Binder swaps against a Pneumocystis protein

The target is a ribosomal protein/NADH dehydrogenase domain-containing protein from Pneumocystis, possibly a single domain of it.

Target sequence: MGRYVLPKHIKELRFHLCQISEESKNTRLFIRKAYPILKKNNPYIPVLIREALGVSPMLWVRYEYGKEENLSLEGLSVKECKERVNSLLFGT

Starting minibinder, 80 residues: MSEEELKEILKKKGYTVEIEKEGNLRYFLVMKNPDPKTGLSFVTFVFDDEKGEFVAESPYGKLSKKEVEEVREIIEEALR

Modelled complex:
């Protein structure tokens, strides 16, 4: 079921977050759990983790033809991150 | 080997480990010295308890292949 095989129109995932803040703690944990599965199932799609002090956690998705969307992960639990990210990536 | 023994062994080598379960999957969330100057360095091993094997492994950050292999061997010994 949730094998994290991305639709073909998705070309890149970029996570932005603070590497140490308590605000990003749940985002970091979500990423640590999802990253191995995303990379295994989508070896040709870049999954980038952009760390910077003081930034709010976000996911950016790049689509075909340069279109992008973003999703704030601020204030979400690990479960909420999973649900919101799945909704964005798979339209559920 | 117990989860506490595993955590102690890895702690002595400079890693923290968190273990989480989701369904039949067990996640070994290993992190190296979280230092703001070095950024995130982690490796996550996903073990399928039903199949008895690792199904995913992905290091991120400043972890050498040697370090990843060392951690995997320790976790494998704990799973025996």
């Amino acid at each position: 079921m949730g094998r994290y095989v991305l639709p073909k129109h998705i070309k890149e995932l970029r996570f932005h977050l603070c590497q140490i803040s308590e605000e990003s703690k749940n985002t970091r944990l979500f990423i640590r759990k999802a990253y191995p599965i995303l990379k295994k199932n989508n070896p040709y799609i870049p999954v980038l983790i952009r760390e910077a002090l003081g930034v709010s956690p976000m996911l950016w998705v790049r689509y075909e033809y340069g279109k992008e969307e973003n999703l704030s992960l601020e204030g979400l639990s690990v479960k909420e991150c999973k649900e919101r990210v799945n909704s964005l990536l798979f339209g559920t | 080997m117990s989860e506490e023994e595993l955590k102690e062994i890895l702690k002595k080598k400079g890693y923290t480990v968190e273990i989480e379960k989701e369904g039949n999957l067990r996640y070994f969330l290993v992190m190296k010295n979280p230092d703001p100057k070095t950024g995130l360095s982690f490796v996550t091993f996903v073990f399928d308890d039903e199949k008895g094997e690792f199904v995913a492994e992905s290091p991120y950050g400043k972890l050498s292949k040697k370090e990843v292999e060392e951690v995997r061997e320790i976790i494998e010994e704990a799973l025996r």

The site centers on a helical stretch of the target bearing Arg32, Lys33, Tyr35, Pro36 and Lys40, with strand residues Ile49 and Glu51 nearby. It mixes nonpolar surface with mostly positive charges, and the binder meets it with four strands and their loops. Every structure and outcome here is computed, and none is measured in a laboratory. Each round modifies, and is compared with, the parent sequence, meaning the best design so far.

1. What does Ala56Val do on the binder's fourth strand? Prediction: affinity falls sharply. Alanine rests against target Pro36, whereas the valine variant cannot be placed reliably on the target. Its extra methyl groups may need more room than this spot allows.

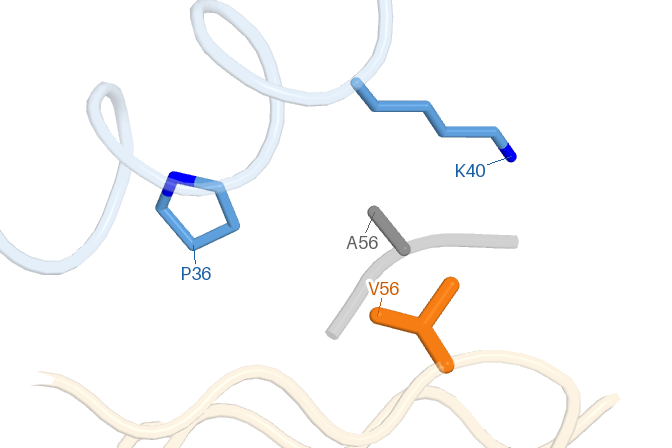
Ala56Val, with the old side chain in gray, the new one in orange, and target Pro36 and Lys40 in blue. In every panel, a dashed line is a polar contact in that particular model; a bond that most other predictions lack is treated as absent in the text.

2. How does Leu29Trp fare on the second strand? Prediction: it comes out far behind. Leucine lies against target Arg32 and Lys33, with a backbone hydrogen bond to Arg32. With tryptophan, no dependable arrangement emerges, perhaps because a rigid double ring fits poorly beside those long side chains.

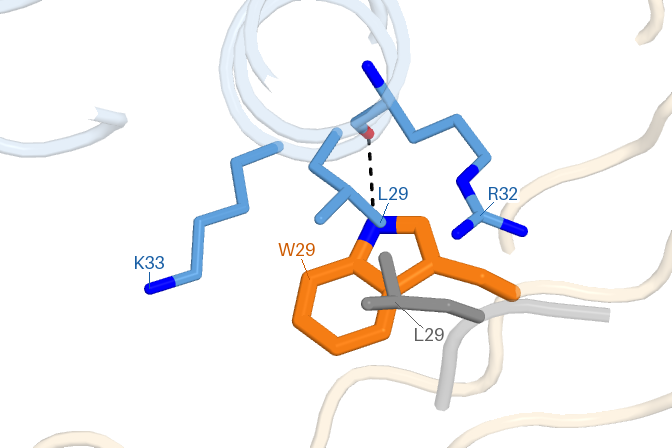
Leu29Trp on the binder, beside the target's own Leu29, Arg32 and Lys33.

3. What follows from Leu40Lys + Phe42Thr, in a loop and the third strand? Prediction: affinity is lower. Leucine touches target Glu51 and shares a backbone hydrogen bond with it, but lysine finds no lasting partner despite its opposite charge. Phenylalanine covers target Arg32, Tyr35 and Ile49, while threonine reaches only Arg32. Lost nonpolar contact is a plausible cause, though either swap could be responsible.

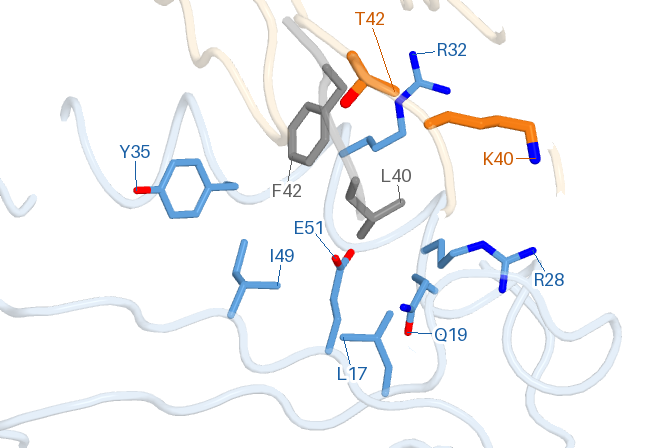
Leu40Lys + Phe42Thr, with target residues including Arg32, Tyr35, Ile49 and Glu51.

4. What about Tyr60Asp, in the loop after the fourth strand? Prediction: affinity falls steeply. Tyrosine leans on target Tyr35 and Ile49 and hydrogen bonds to the Ile49 backbone and Glu51. Aspartate leaves the binder's placement uncertain, possibly because it removes the ring and brings negative charge toward that glutamate.

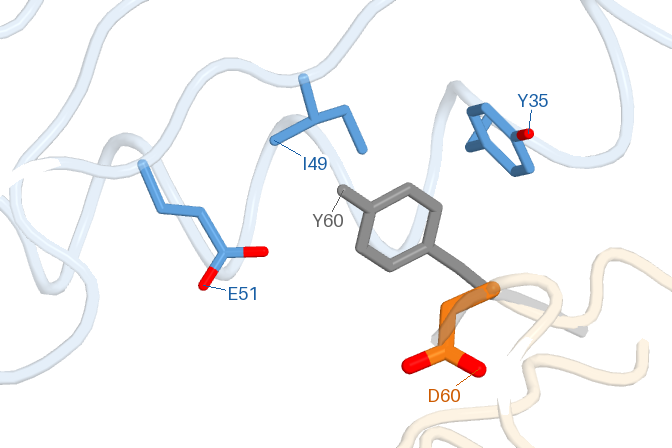
Tyr60Asp laid onto the earlier design's pose, with target Tyr35, Ile49 and Glu51.

5. Where do the loop swaps Leu40Phe + Pro59Arg leave the design? Prediction: it comes out behind. Phenylalanine keeps leucine's contacts with target Glu51 and also touches Leu17, Gln19, Arg28, Ile31, Arg32 and Ile49. Binder residue 59 only grazes target Tyr35 in either form. These broader contacts do not explain the decline.

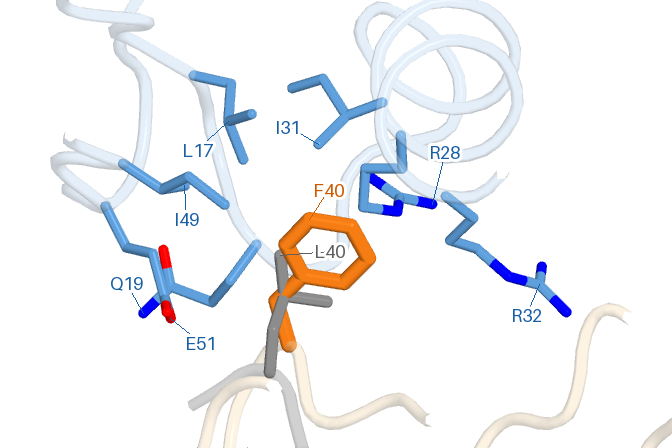
Leu40Phe among target residues including Gln19, Arg28, Arg32, Ile49 and Glu51.

6. What happens with Glu22Leu + Phe42Trp, on the first and third strands? Prediction: affinity is much lower. In the parent sequence, Glu22 forms a salt bridge with target Lys82, and Phe42 sits against target Arg32, Tyr35 and Ile49. The variant has no trustworthy docking position, which could reflect the missing charge, the larger ring or both.

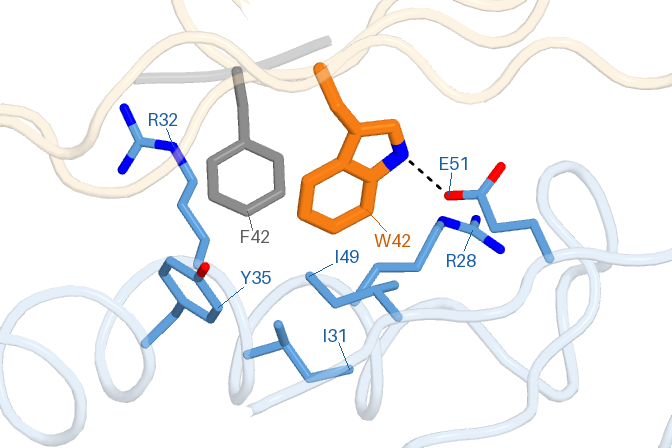
Phe42Trp, with target residues including Ile31, Arg32, Tyr35 and Ile49.

7. What does Pro59Arg do alone? Prediction: affinity falls. Arginine, like proline, hardly reaches target Tyr35, but neighboring binder Tyr60 loses its hydrogen bond to target Glu51. Proline restricts the backbone and may hold this loop in shape. This swap could therefore account for the decline in round 5.

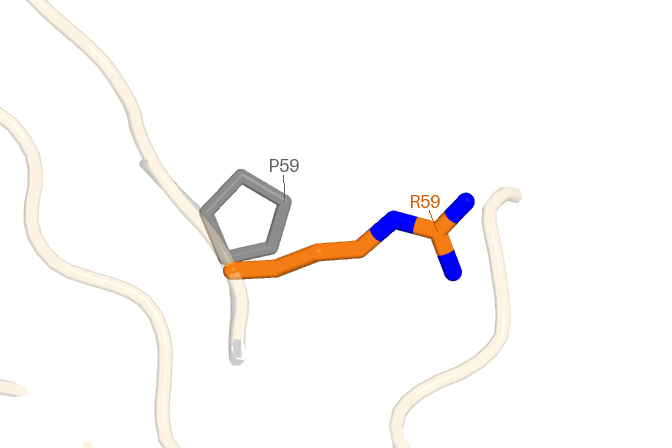
Pro59Arg, with no target residue close enough to be drawn.

8. How does Glu57Tyr fare on the fourth strand? Prediction: affinity rises sharply, and the swap joins the parent sequence. Both side chains merely brush target Pro36, so direct contact does not explain the gain. Elsewhere, binder Glu18 gains a salt bridge with target Arg32, and binder Ser58 meets target Lys39. Tyrosine generally suits strands and may help seat the sheet.

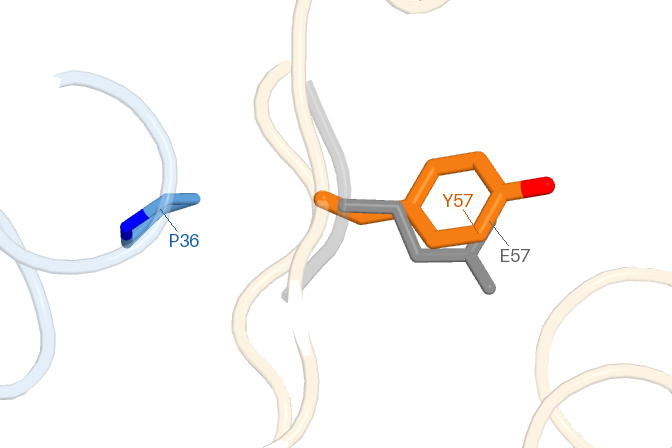
Glu57Tyr near target Pro36.

9. What comes of Leu40Phe + Val55Trp, in a loop and the fourth strand? Prediction: affinity is higher, and both swaps carry forward. Leucine at this stage touches target Gln19, Arg28 and Glu51, and phenylalanine adds Arg32 and Ile49. Valine's backbone hydrogen bond to target Lys40 gives way to tryptophan lying against target Pro36 and Lys40 and hydrogen bonding to the Pro36 backbone. Nearby contacts rearrange, with binder Ala56 leaving target Pro36. Both rings may cover the surface better, but their shares cannot be separated.

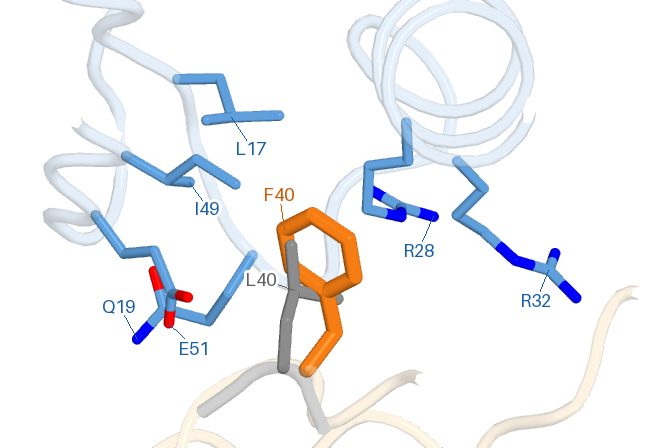
Leu40Phe beside target Leu17, Gln19, Arg28, Arg32, Ile49 and Glu51.

10. What do Phe42Tyr + Thr44Asn do on the third strand? Prediction: the pair comes out far behind. Phenylalanine nestles among target Ile31, Arg32, Tyr35 and Ile49, while threonine hydrogen bonds to the target's Arg32 backbone and touches its Pro36. The variant cannot be positioned with confidence. Added polar groups may be costly to bury at either position.

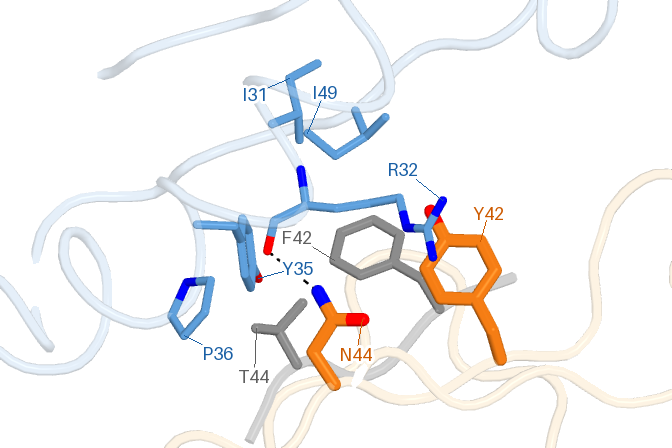
Phe42Tyr + Thr44Asn, with target Ile31, Arg32, Tyr35, Pro36 and Ile49.

11. What about Gly39Lys + Trp55Gln, in a loop and the fourth strand? Prediction: affinity falls a long way. Lysine rests on target Glu51, which glycine scarcely reaches. Glutamine has a backbone hydrogen bond to target Lys40 but lacks tryptophan's packing there and its contacts with target Pro36. This fits a useful role for the ring, although losing a flexible glycine could also matter.

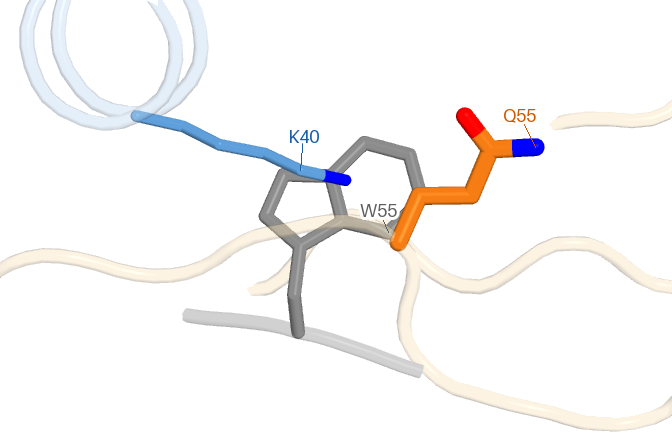
Trp55Gln near target Lys40, with the old binder laid onto the new pose.

12. Where does Tyr27Leu, on the second strand, leave the design? Prediction: affinity is about the same, and the parent sequence stays. Leucine keeps tyrosine's contact with target Lys33 but not Ile37, and binder Glu22 moves its salt bridge from target Lys82 to Lys33. A smaller nonpolar side chain appears sufficient here.

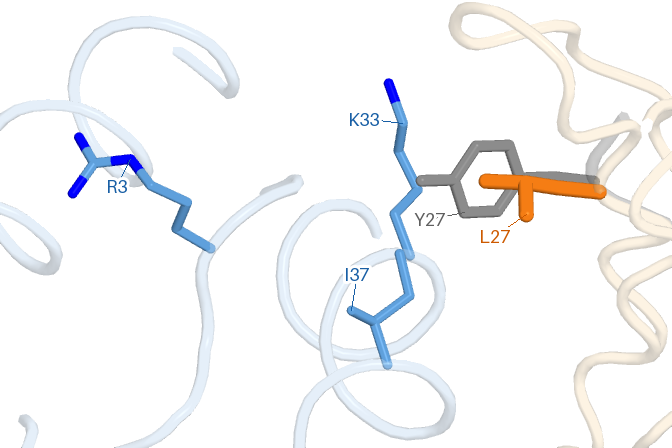
Tyr27Leu beside target Arg3, Lys33 and Ile37.

13. What does Thr44Met do on the third strand? Prediction: affinity is far lower. Methionine keeps contact with target Pro36 and adds Tyr35, but loses threonine's hydrogen bond to the target's Arg32 backbone. The binder shifts, separating its Glu22 from target Lys82 and its Tyr27 from target Lys33 and Ile37. A short side chain with a hydroxyl seems to help set the alignment.

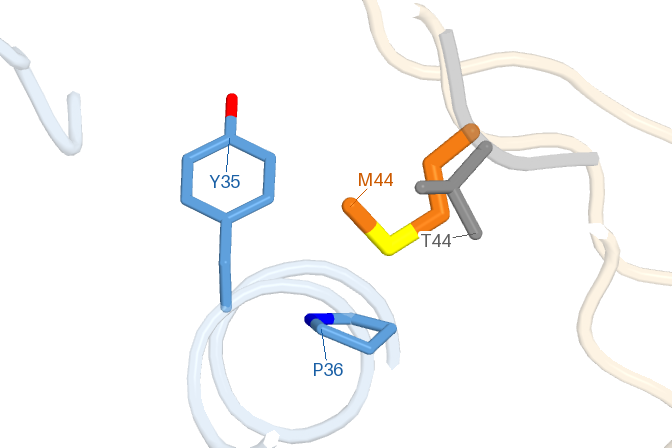
Thr44Met near target Tyr35 and Pro36, with the old binder laid onto the new pose.

14. How do Leu29Tyr + Thr44Leu fare on the middle strands? Prediction: they come out far behind. Tyrosine touches target Arg32 and hydrogen bonds to its backbone, but gives up Lys33. Binder Leu44 meets target Tyr35 and Pro36 without threonine's hydrogen bond. The binder shifts again, losing salt bridges to target Lys33 and Lys82 while gaining one to Arg32. The likeness to round 13 suggests position 44 contributes, without clearing the tyrosine.

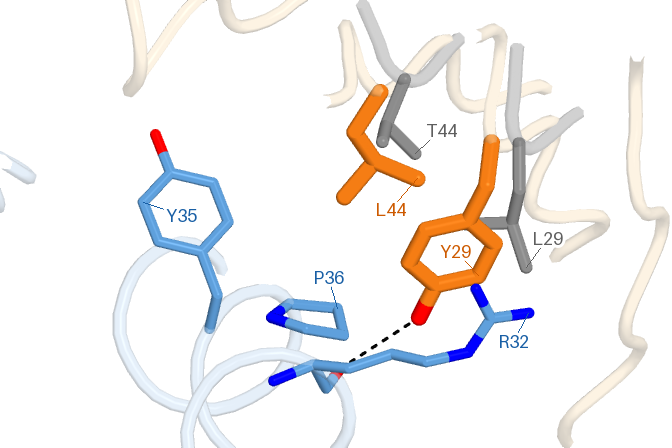
Leu29Tyr + Thr44Leu near target Arg32, Tyr35 and Pro36, with the old binder laid onto the new pose.

15. What follows from Tyr27Glu + Pro59Leu, on the second strand and in a loop? Prediction: affinity falls greatly. Tyrosine contacts target Lys33 and Ile37, and proline now lies against target Tyr35 and Ile49. No reliable complex emerges for the variant. Lost nonpolar surface at binder position 27 or a looser loop could be the cause.

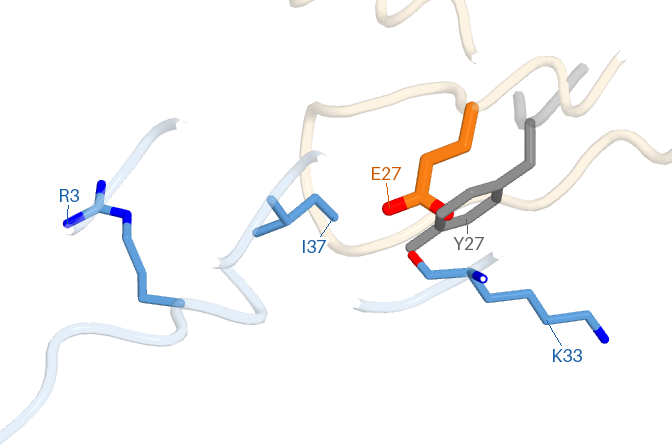
Tyr27Glu with target Arg3, Lys33 and Ile37.

16. What happens with Asp35Phe + Tyr57Phe, in a loop and the fourth strand? Prediction: affinity is essentially unchanged, and neither swap is kept. Binder Phe35 settles on target Ile20, which aspartate only skims, while binder Pro36 loses a backbone hydrogen bond to target Gln19. Binder Tyr57 by now covers target Tyr35, Pro36, Lys39 and Lys40, and phenylalanine does likewise, suggesting that the hydroxyl is dispensable.

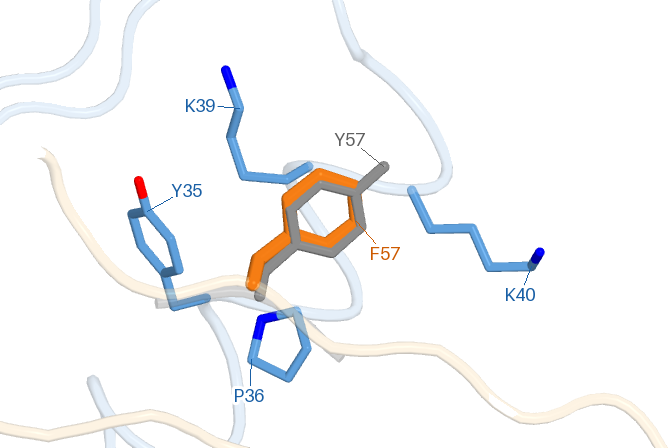
Tyr57Phe beside target Tyr35, Pro36, Lys39 and Lys40.

17. What comes of Glu20Thr + Phe42Tyr, on the first and third strands? Prediction: affinity is much lower. Threonine forfeits glutamate's salt bridge to target Lys33. Tyrosine retains target Arg32 but loses phenylalanine's contacts with Ile31, Tyr35 and Ile49, and binder Glu18 loses its bridge to target Arg32. As in round 10, a hydroxyl may suit this nonpolar patch poorly, but the swap is not isolated.

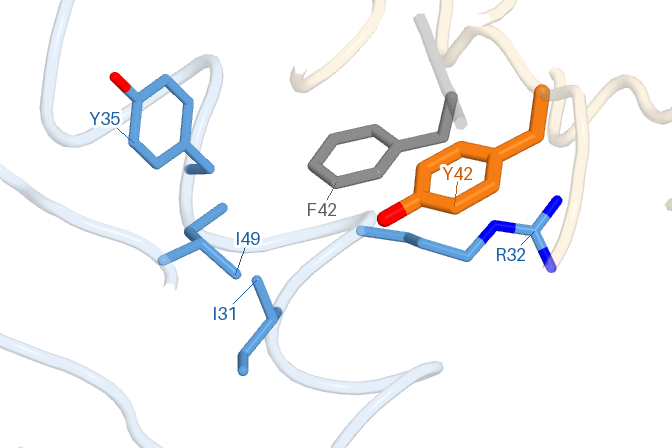
Phe42Tyr with target Ile31, Arg32, Tyr35 and Ile49.

18. How do Asp35His + Glu53Gln fare, in a loop and the fourth strand? Prediction: they come out about level, and the parent sequence stays. Histidine, like aspartate, makes only glancing contact with target Gln19 and Ile20. Glutamine gives up a salt bridge to target Lys40, so that pairing seems to contribute little.

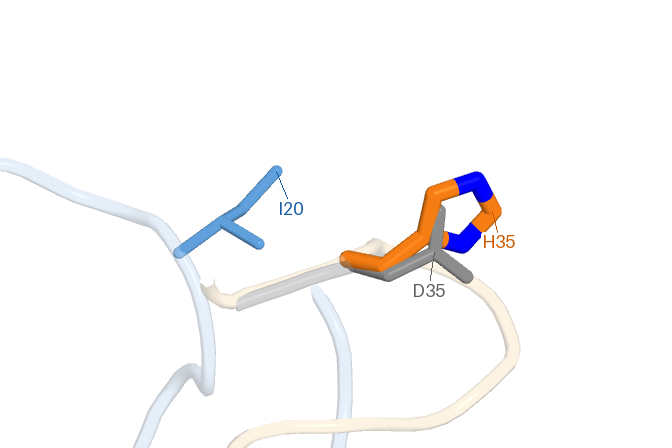
Asp35His near target Ile20.

The best design overall is the one from round 9, carrying Leu40Phe + Val55Trp + Glu57Tyr. Its predicted affinity is far higher than that of the starting design, and its interface is modelled with confidence.

Final sequence: MSEEELKEILKKKGYTVEIEKEGNLRYFLVMKNPDPKTGFSFVTFVFDDEKGEFWAYSPYGKLSKKEVEEVREIIEEALR

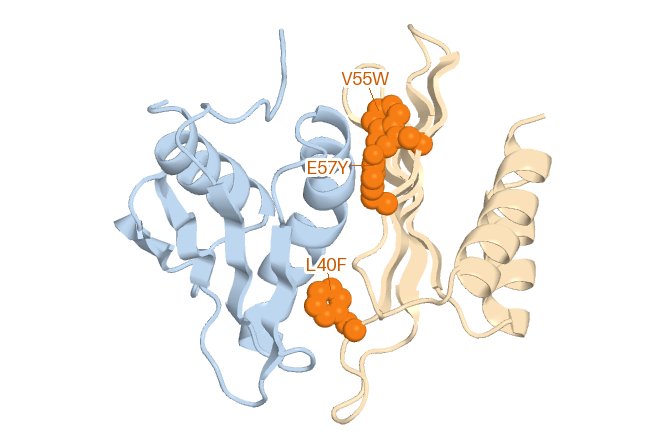
The whole final complex, with the target in pale blue, the binder in pale orange, and the side chains of Leu40Phe + Val55Trp + Glu57Tyr as orange spheres.

What, then, does this target want from a binder? The predictions favor aromatic side chains over its nonpolar patches and the carbon stems of its lysines and arginines. Binder Trp55 and Tyr57 cover the area around target Pro36 and Lys40. Tyr57 brings the one large predicted gain, and phenylalanine appears acceptable in its place. Binder Phe40 and Phe42 both span target Arg32 and Ile49, although the gain from Phe40 is seen only together with Trp55.

At the center, the predictions favor a close fit: Thr44 on the binder for its hydrogen bond to the target backbone, a medium-sized Leu29, a small Ala56 and a rigid Pro59. Binder position 27 accepts tyrosine or leucine. Along the first strand, Glu18, Glu20 and Glu22 complement the target's positive charges, while binder positions 35 and 53 appear tolerant.

The predictions argue against extra bulk at binder positions 29, 44 and 56, against replacing Pro59, and against aspartate at 60, although Tyr60 is not among the final design's main contacts. Every variant that replaces binder Phe42 also comes out behind in the prediction, always alongside a second swap, so keeping that ring is the cautious choice.